# Side-chain edits in a 77-residue minibinder against a DUF1876 domain-containing protein

The target is a DUF1876 domain-containing protein from unclassified Streptomyces; the chain shown may be one domain of it.

Target sequence: MVEVAGWHVEIEFDEDETHTKAAALLRLRDGAELRAHGKATRDRKDPDERRIGEELAGARALTDLAEQLTAKAQGEVKELRRQ

Starting binder, the first baseline: SEQEEAEARVLRELREFAEEILTRPPESPEEEDEADRRFDYLRARMRRIGASAELYQFYSSLYDLFDAKAREWRARQ

Predicted structure:
Amino acid sequence: MVEVAGWHVEIEFDEDETHTKAAALLRLRDGAELRAHGKATRDRKDPDERRIGEELAGARALTDLAEQLTAKAQGEVKELRRQ
Amino acid sequence: SEQEEAEARVLRELREFAEEILTRPPESPEEEDEADRRFDYLRARMRRIGASAELYQFYSSLYDLFDAKAREWRARQ
Repeated sequence: MVEVAGWHVEIEFDEDETHTKAAALLRLRDGAELRAHGKATRDRKDPDERRIGEELAGARALTDLAEQLTAKAQGEVKELRRQ
Repeated sequence: SEQEEAEARVLRELREFAEEILTRPPESPEEEDEADRRFDYLRARMRRIGASAELYQFYSSLYDLFDAKAREWRARQ
């Protein structure tokens, strides 16, 4: 039997005249909910600048999320070693 | 330990920043940008010290609060 497991990361964007903000949400099987953030600054409302802003903000949010996951896993490893 | 002391210093700065956000929330794009730069600075320090998951959770909750306050101000304009 092959089991398929995975994460679903949801990213939402919030735009204003000069910024693109990204919020990433990941719900883990242990019930933990990780919320991460990223931001990019834009000089104007060019459609290409909006797309690039979303790419940068999203990438930064995902990087933030990865750091949170790493910290969580490292803490769990430390706890296992104490047991 | 040295790592525990470094984490405590970042946590103290985050708590002070939280008090500032609650009592003097951002009321201009310039203040919003300044607050974002402080978050970036603290985040970089957290990365360098290998911050705990708990410190990251506090940081994220504080960022959510800041973002909500900025939205409230923009809605009043």

All structures and binding outcomes described here are computed predictions; none has been measured.

## E32D/D33N

This mutant shortens one acid on the binder's helix 2 and neutralizes its neighbor. Predicted affinity is about the same, and the baseline stays. In the baseline, Glu32 forms a salt bridge with target Lys21 while sitting near the like charge of target Asp16. Asp32 keeps only marginal contact with Lys21. Position 33 grazes target His19 before and after. Binder Arg74 gains a salt bridge with target Asp14, which may offset the weakened Lys21 pairing.

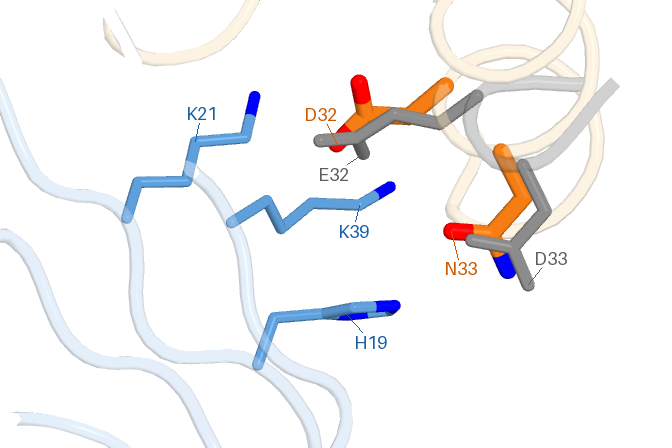
Close-up of E32D/D33N near target His19, Lys21 and Lys39, with the old side chains gray, the new ones orange and the target residues blue. These views use one predicted model apiece and draw its polar contacts as dashes; the description keeps to bonds found in a majority of the models.

## D33N/R47N

Here D33N returns, joined by R47N further along helix 2. The mutant has lower predicted affinity than the baseline, which is kept. Arg47 lies against target Glu67 and forms a salt bridge with it; Asn47 has no charge and only grazes that residue. Binder Arg43 also loses its salt bridge with Glu67. Since D33N also appears in the mutant that breaks even, the loss of positive charge beside Glu67 is the likelier cause, though the pair is not separated.

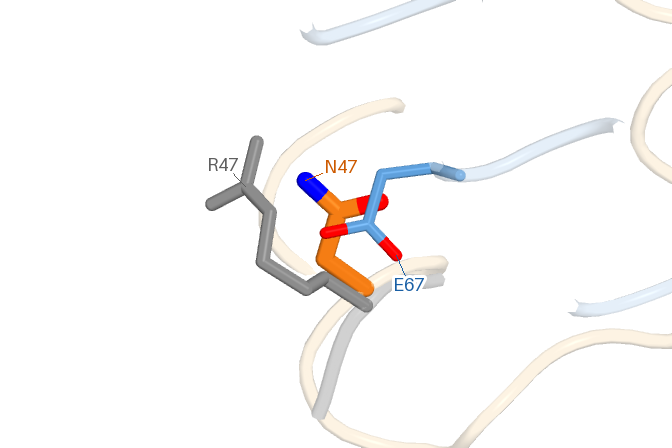
Close-up of R47N beside target Glu67.

## D33S/S60N

One edit replaces Asp33 on helix 2 with serine; the other enlarges Ser60 on helix 3 to asparagine. Predicted affinity is far lower, so the baseline remains. Ser33 loses the slight contact with target His19. Asn60 retains both hydrogen bonds of Ser60, one to the backbone of target Arg35 and one to the side chain of target Gln68. The listed contacts therefore do not explain so large a drop, and neither edit can be singled out.

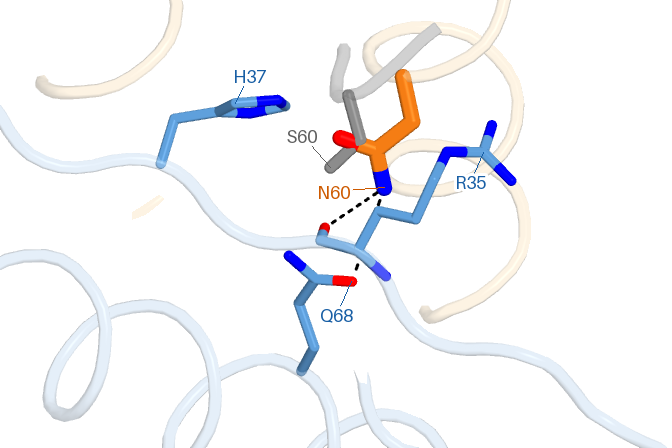
Close-up of S60N near target Arg35, His37 and Gln68.

## R47Q/R74F

Arg47 on helix 2 becomes glutamine, and Arg74, near the end of helix 3, becomes phenylalanine. This mutant is predicted to bind less well, and the baseline carries on. Gln47 still lies against target Glu67 and hydrogen-bonds to it, but the salt bridge is gone. Arg74 starts near the like charge of target Lys21, while Phe74 has no steady target contact. A neutral partner for Glu67 is probably weaker than a charged one, although R74F may contribute.

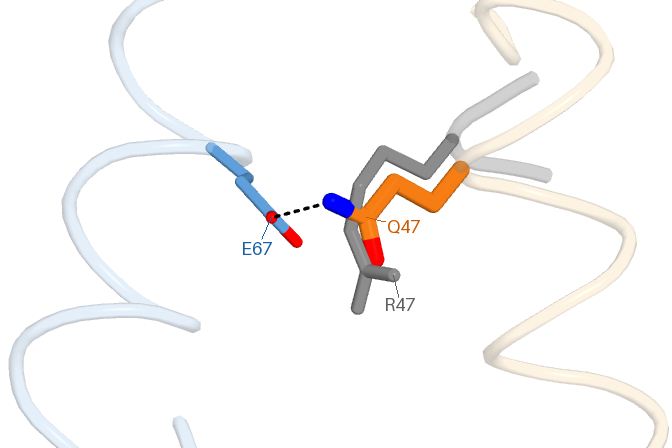
Close-up of R47Q beside target Glu67.

## D33L/S52L

Both edits introduce leucine: one at position 33 on helix 2, the other at position 52 in the loop before helix 3. Predicted affinity falls far below the baseline, which is retained. Leu33 has no steady contact with the target, and Leu52 touches target Ala71 as lightly as Ser52 does. Meanwhile, binder Asp36 loses its salt bridge with target Lys39. Two greasy side chains gaining no real contact may be part of the problem, but the two effects cannot be told apart.

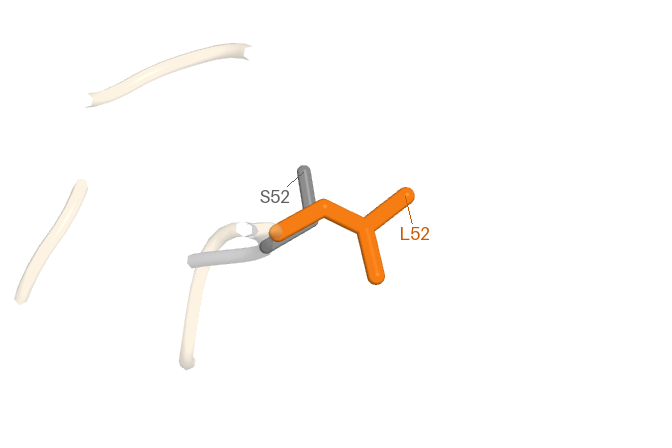
Close-up of S52L, with no target residue close enough to be drawn.

## P29R/S52T

At the start of helix 2, Pro29 becomes arginine; in the loop, Ser52 becomes threonine. Predicted affinity is higher, and this mutant becomes the new baseline. Pro29 has no steady target contact, whereas Arg29 forms a salt bridge with target Asp16 and both hydrogen-bonds to and lies against target His19. Thr52 still only brushes target Ala71, and binder Ala53 loses its own contact with Ala71. The new positive charge facing Asp16 is the plausible source of the gain, though S52T comes with it.

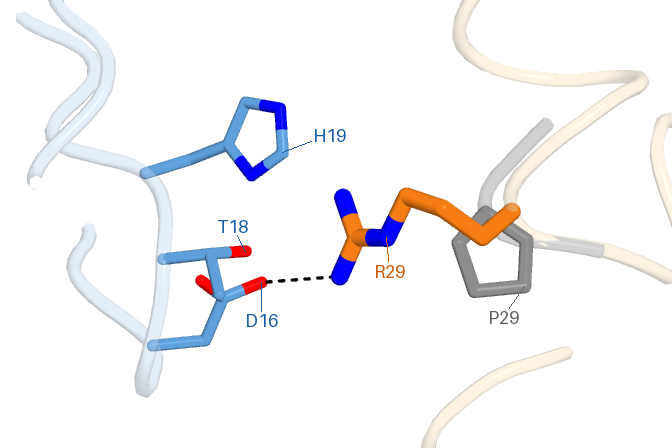
Close-up of P29R near target Asp16, Thr18 and His19.

## R43K/F66D

This mutant swaps one basic residue for another on helix 2 and puts an acid in place of Phe66 on helix 3. It is predicted to bind far less well, so the P29R/S52T baseline stands. Lys43 keeps the salt bridges that Arg43 makes with target Asp64 and Glu67. Asp66 loses a marginal contact with target Lys21. Elsewhere, Arg29 loses its salt bridge with Asp16, and Glu32 and Asp36 lose theirs with Lys21. With position 43 still paired, F66D is the stronger suspect, but it is not tested alone.

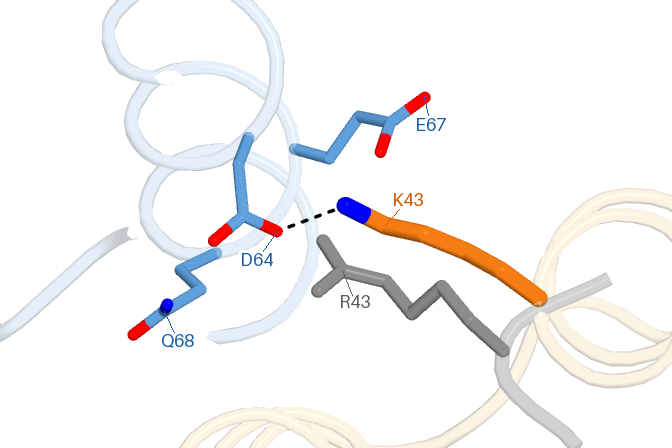
Close-up of R43K near target Asp64, Glu67 and Gln68.

## R29Y/F66M

The new arginine on helix 2 becomes tyrosine, and Phe66 on helix 3 becomes methionine. Predicted affinity is lower, and the baseline does not change. Tyr29 lies against target Asp16 but cannot form a salt bridge with it, and the contacts with target His19 disappear. Met66 keeps the same slight touch on target Lys21. Losing the charge opposite Asp16 is a reasonable explanation, with some doubt left by the second edit.

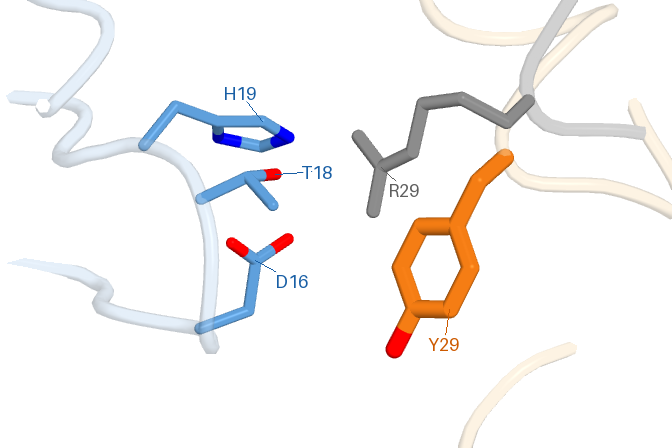
Close-up of R29Y near target Asp16, Thr18 and His19.

## R29E/T52S

Position 29 now receives an acid, while the loop threonine reverts to serine. The mutant's predicted affinity drops below that of the baseline, which is kept. Glu29 loses the salt bridge with target Asp16 and the firm contact with target His19, and only grazes Thr18 and His19. Ser52 touches target Ala71 as lightly as Thr52. A negative side chain has no attraction to offer Asp16, which probably accounts for the result.

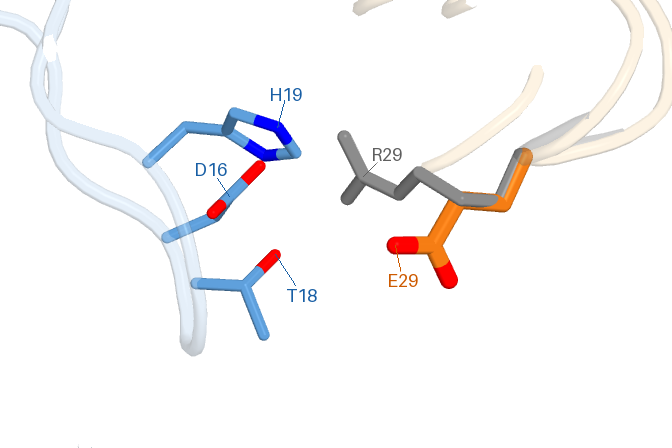
Close-up of R29E near target Asp16, Thr18 and His19.

## R9E/T52S

T52S appears again, this time with a charge reversal on helix 1, where Arg9 becomes glutamate. Predicted affinity is essentially unchanged, and the baseline stays in place. Position 9 has no steady target contact with either side chain, and position 52 keeps its faint touch on target Ala71. With neither site engaging the target firmly, little change is unsurprising. This also suggests that T52S contributes little to the loss seen with R29E.

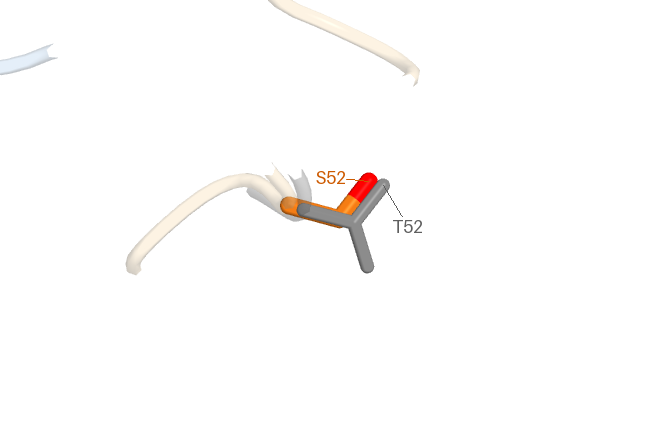
Close-up of T52S, with no target residue close enough to be drawn.

## D36V/D67N

Two acids are neutralized, Asp36 on helix 2 and Asp67 on helix 3. Predicted affinity is lower, and the baseline is unaltered. Asp36 forms salt bridges with target Lys21 and Lys39; Val36 still lies against Lys39 but pairs with neither lysine. Asn67 replaces a salt bridge to Lys21 with a hydrogen bond. The mutant thus gives up negative charge facing two lysines, a likely cost, but the share due to each edit is unknown.

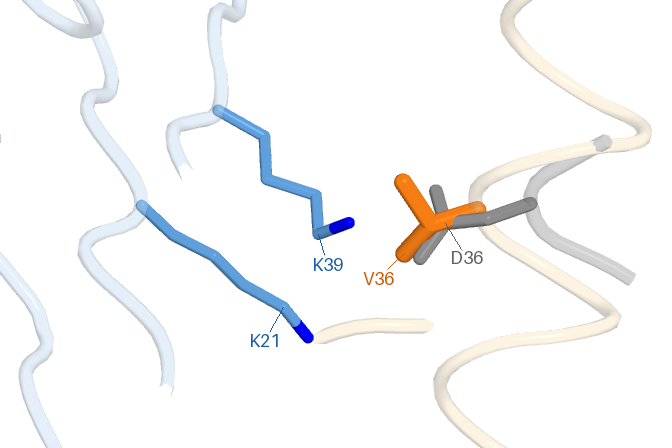
Close-up of D36V near target Lys21 and Lys39.

## R43F/T52N

Arg43 on helix 2 gives way to phenylalanine, and Thr52 in the loop to asparagine. This mutant comes out with lower predicted affinity, leaving the baseline as it was. Phe43 lies against target Asp64, but the salt bridges with Asp64 and Glu67 vanish. Asn52 makes the same slight contact with target Ala71, and binder Tyr56 gains contact with Glu67. An aromatic ring cannot replace a positive charge between two acids, which probably outweighs the added contact.

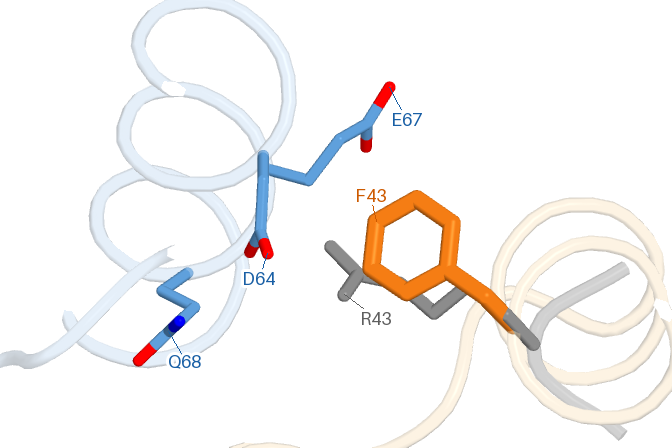
Close-up of R43F near target Asp64, Glu67 and Gln68.

## D36K/D64I

Asp36 on helix 2 is reversed to lysine, and Asp64 on helix 3 becomes isoleucine. Predicted affinity is far lower, and the baseline persists. In the baseline, Asp36 pairs with target Lys21 and Lys39, while Asp64 forms a salt bridge with target Arg35 and a hydrogen bond to target His37. The mutant's binding arrangement is not predicted reliably, so its new contacts cannot be interpreted. Placing lysine opposite two lysines and removing Arg35's acidic partner are both plausible causes.

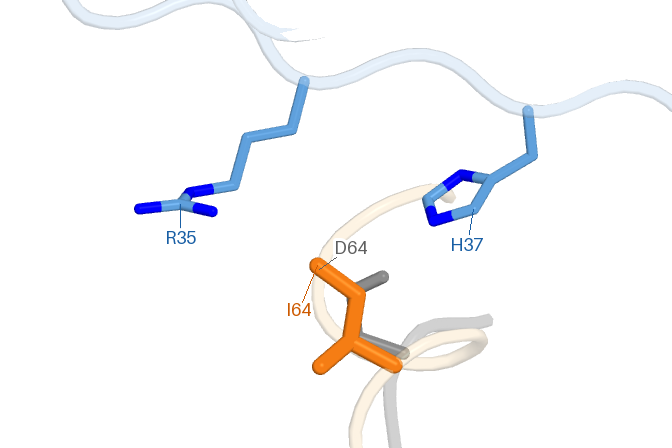
Close-up of D64I near target Arg35 and His37.

## R29T/R47N

Two helix 2 arginines are replaced by smaller, neutral residues. The result is lower predicted affinity, with the baseline retained. Thr29 has no steady contact with the target, so the links to Asp16 and His19 are lost. Asn47 stays against target Glu67 with a hydrogen bond in place of the salt bridge, and Arg43 again loses its pairing with Glu67. Arg43 gains a hydrogen bond to the backbone of His37, and Ala53 regains contact with Ala71. These gains apparently do not repay the lost charge pairs.

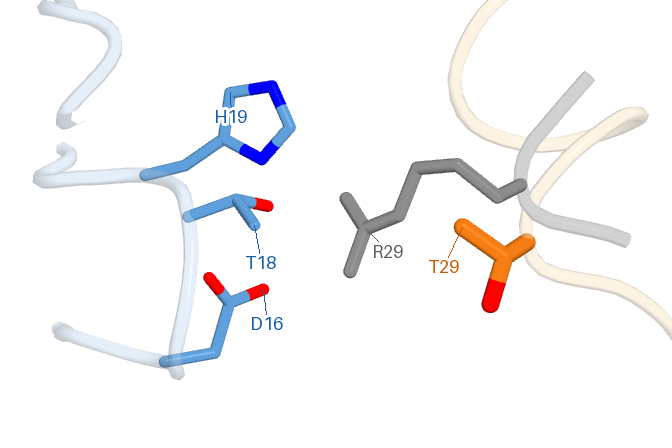
Close-up of R29T near target Asp16, Thr18 and His19.

## E32R/A51I

Glu32 on helix 2 changes to arginine, and Ala51 in the loop to the bulkier isoleucine. Predicted affinity is far lower, and the baseline holds. Glu32 pairs with target Lys21, and Ala51 only brushes target Ala71. No dependable arrangement is predicted for the mutant, so its contacts offer no explanation. Repulsion between Arg32 and Lys21 is a fair inference, but the added bulk at position 51 could also matter.

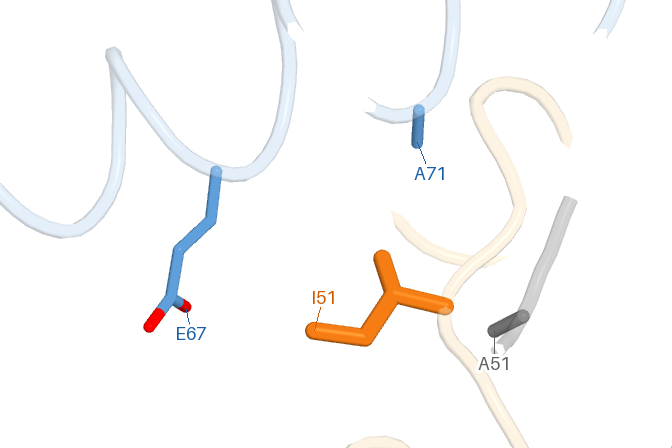
Close-up of A51I near target Glu67 and Ala71.

## D40W/Y63F

On helix 2, Asp40 becomes tryptophan; on helix 3, Tyr63 loses its hydroxyl as phenylalanine. Predicted affinity is far lower than for the baseline, which goes forward again. Asp40 has a salt bridge with target Lys39. Trp40 gives that up but lies against target His37, Gly38 and Lys39, and Phe63 keeps Tyr63's contact with His37. More surface contact evidently does not compensate here, perhaps because Lys39 loses an acidic partner.

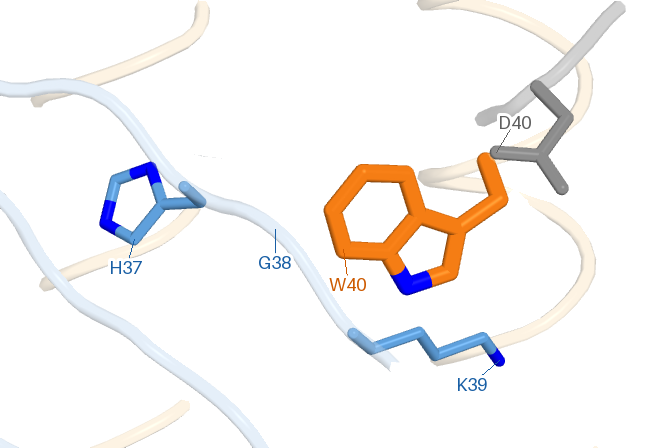
Close-up of D40W near target His37, Gly38 and Lys39.

## S60G/D67L

Both edits are on helix 3: Ser60 loses its side chain, and Asp67 becomes leucine. Predicted affinity is higher, making this mutant the new baseline. Gly60 gives up the hydrogen bonds to target Arg35 and Gln68, and Leu67 replaces a salt bridge to Lys21 with light contacts to Asp14, Lys21, Ala23 and His37. Binder Arg71 now also lies against Asp14. Leucine's broader nonpolar contact may help, but the listed changes do not clearly explain the gain or divide it between the edits.

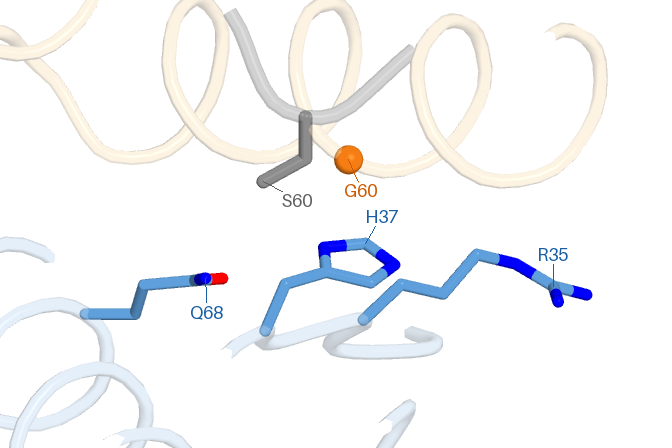
Close-up of S60G near target Arg35, His37 and Gln68.

## The final design

The last baseline is the best design overall, with predicted affinity far higher than the start. It carries P29R, S52T, S60G and D67L.

Final binder sequence: SEQEEAEARVLRELREFAEEILTRPPESREEEDEADRRFDYLRARMRRIGATAELYQFYGSLYDLFLAKAREWRARQ

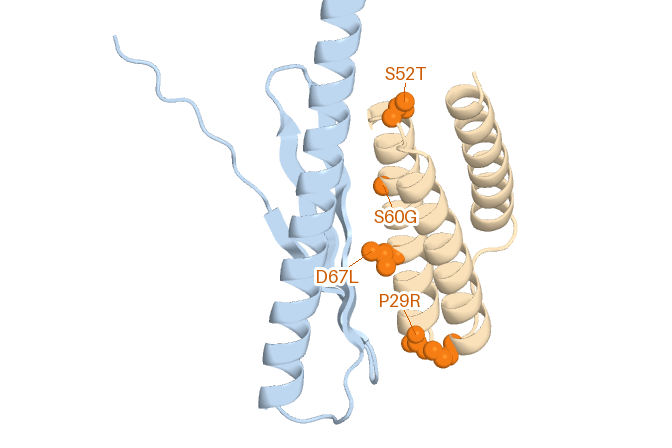
The whole final complex, with the target pale blue, the binder pale orange and the side chains that differ from the start shown as orange spheres.

## What this target wants from a binder

The predictions favor a binder that matches the target's charges patch by patch. Helix 2 carries much of this. Position 29 favors arginine facing Asp16: tyrosine, glutamate and threonine all accompany lower predicted affinity. Positions 43 and 47 favor arginine near Asp64 and Glu67. Neutral replacements fare worse at both, while lysine at 43 keeps the pairings but is tested only beside F66D.

Positions 32, 36 and 40 favor acids facing Lys21 and Lys39. Aspartate at 32 is tolerated, but reversing the charge at 32 or 36 coincides with a large predicted loss, as does tryptophan at 40.

On helix 3, Asp64 pairs with Arg35 and Tyr63 lies against His37; both seem worth keeping, though each is tested only alongside another edit. Not every polar contact is essential: the final design lacks those of Ser60 and Asp67. Leucine at 67 is favored together with glycine at 60, not proven alone.

The main things to avoid are like charges facing the lysines or acids, and large side chains that trade away a salt bridge. Leucine at 33 and 52 finds no firm contact and accompanies a large predicted loss. At position 52, serine and threonine look interchangeable.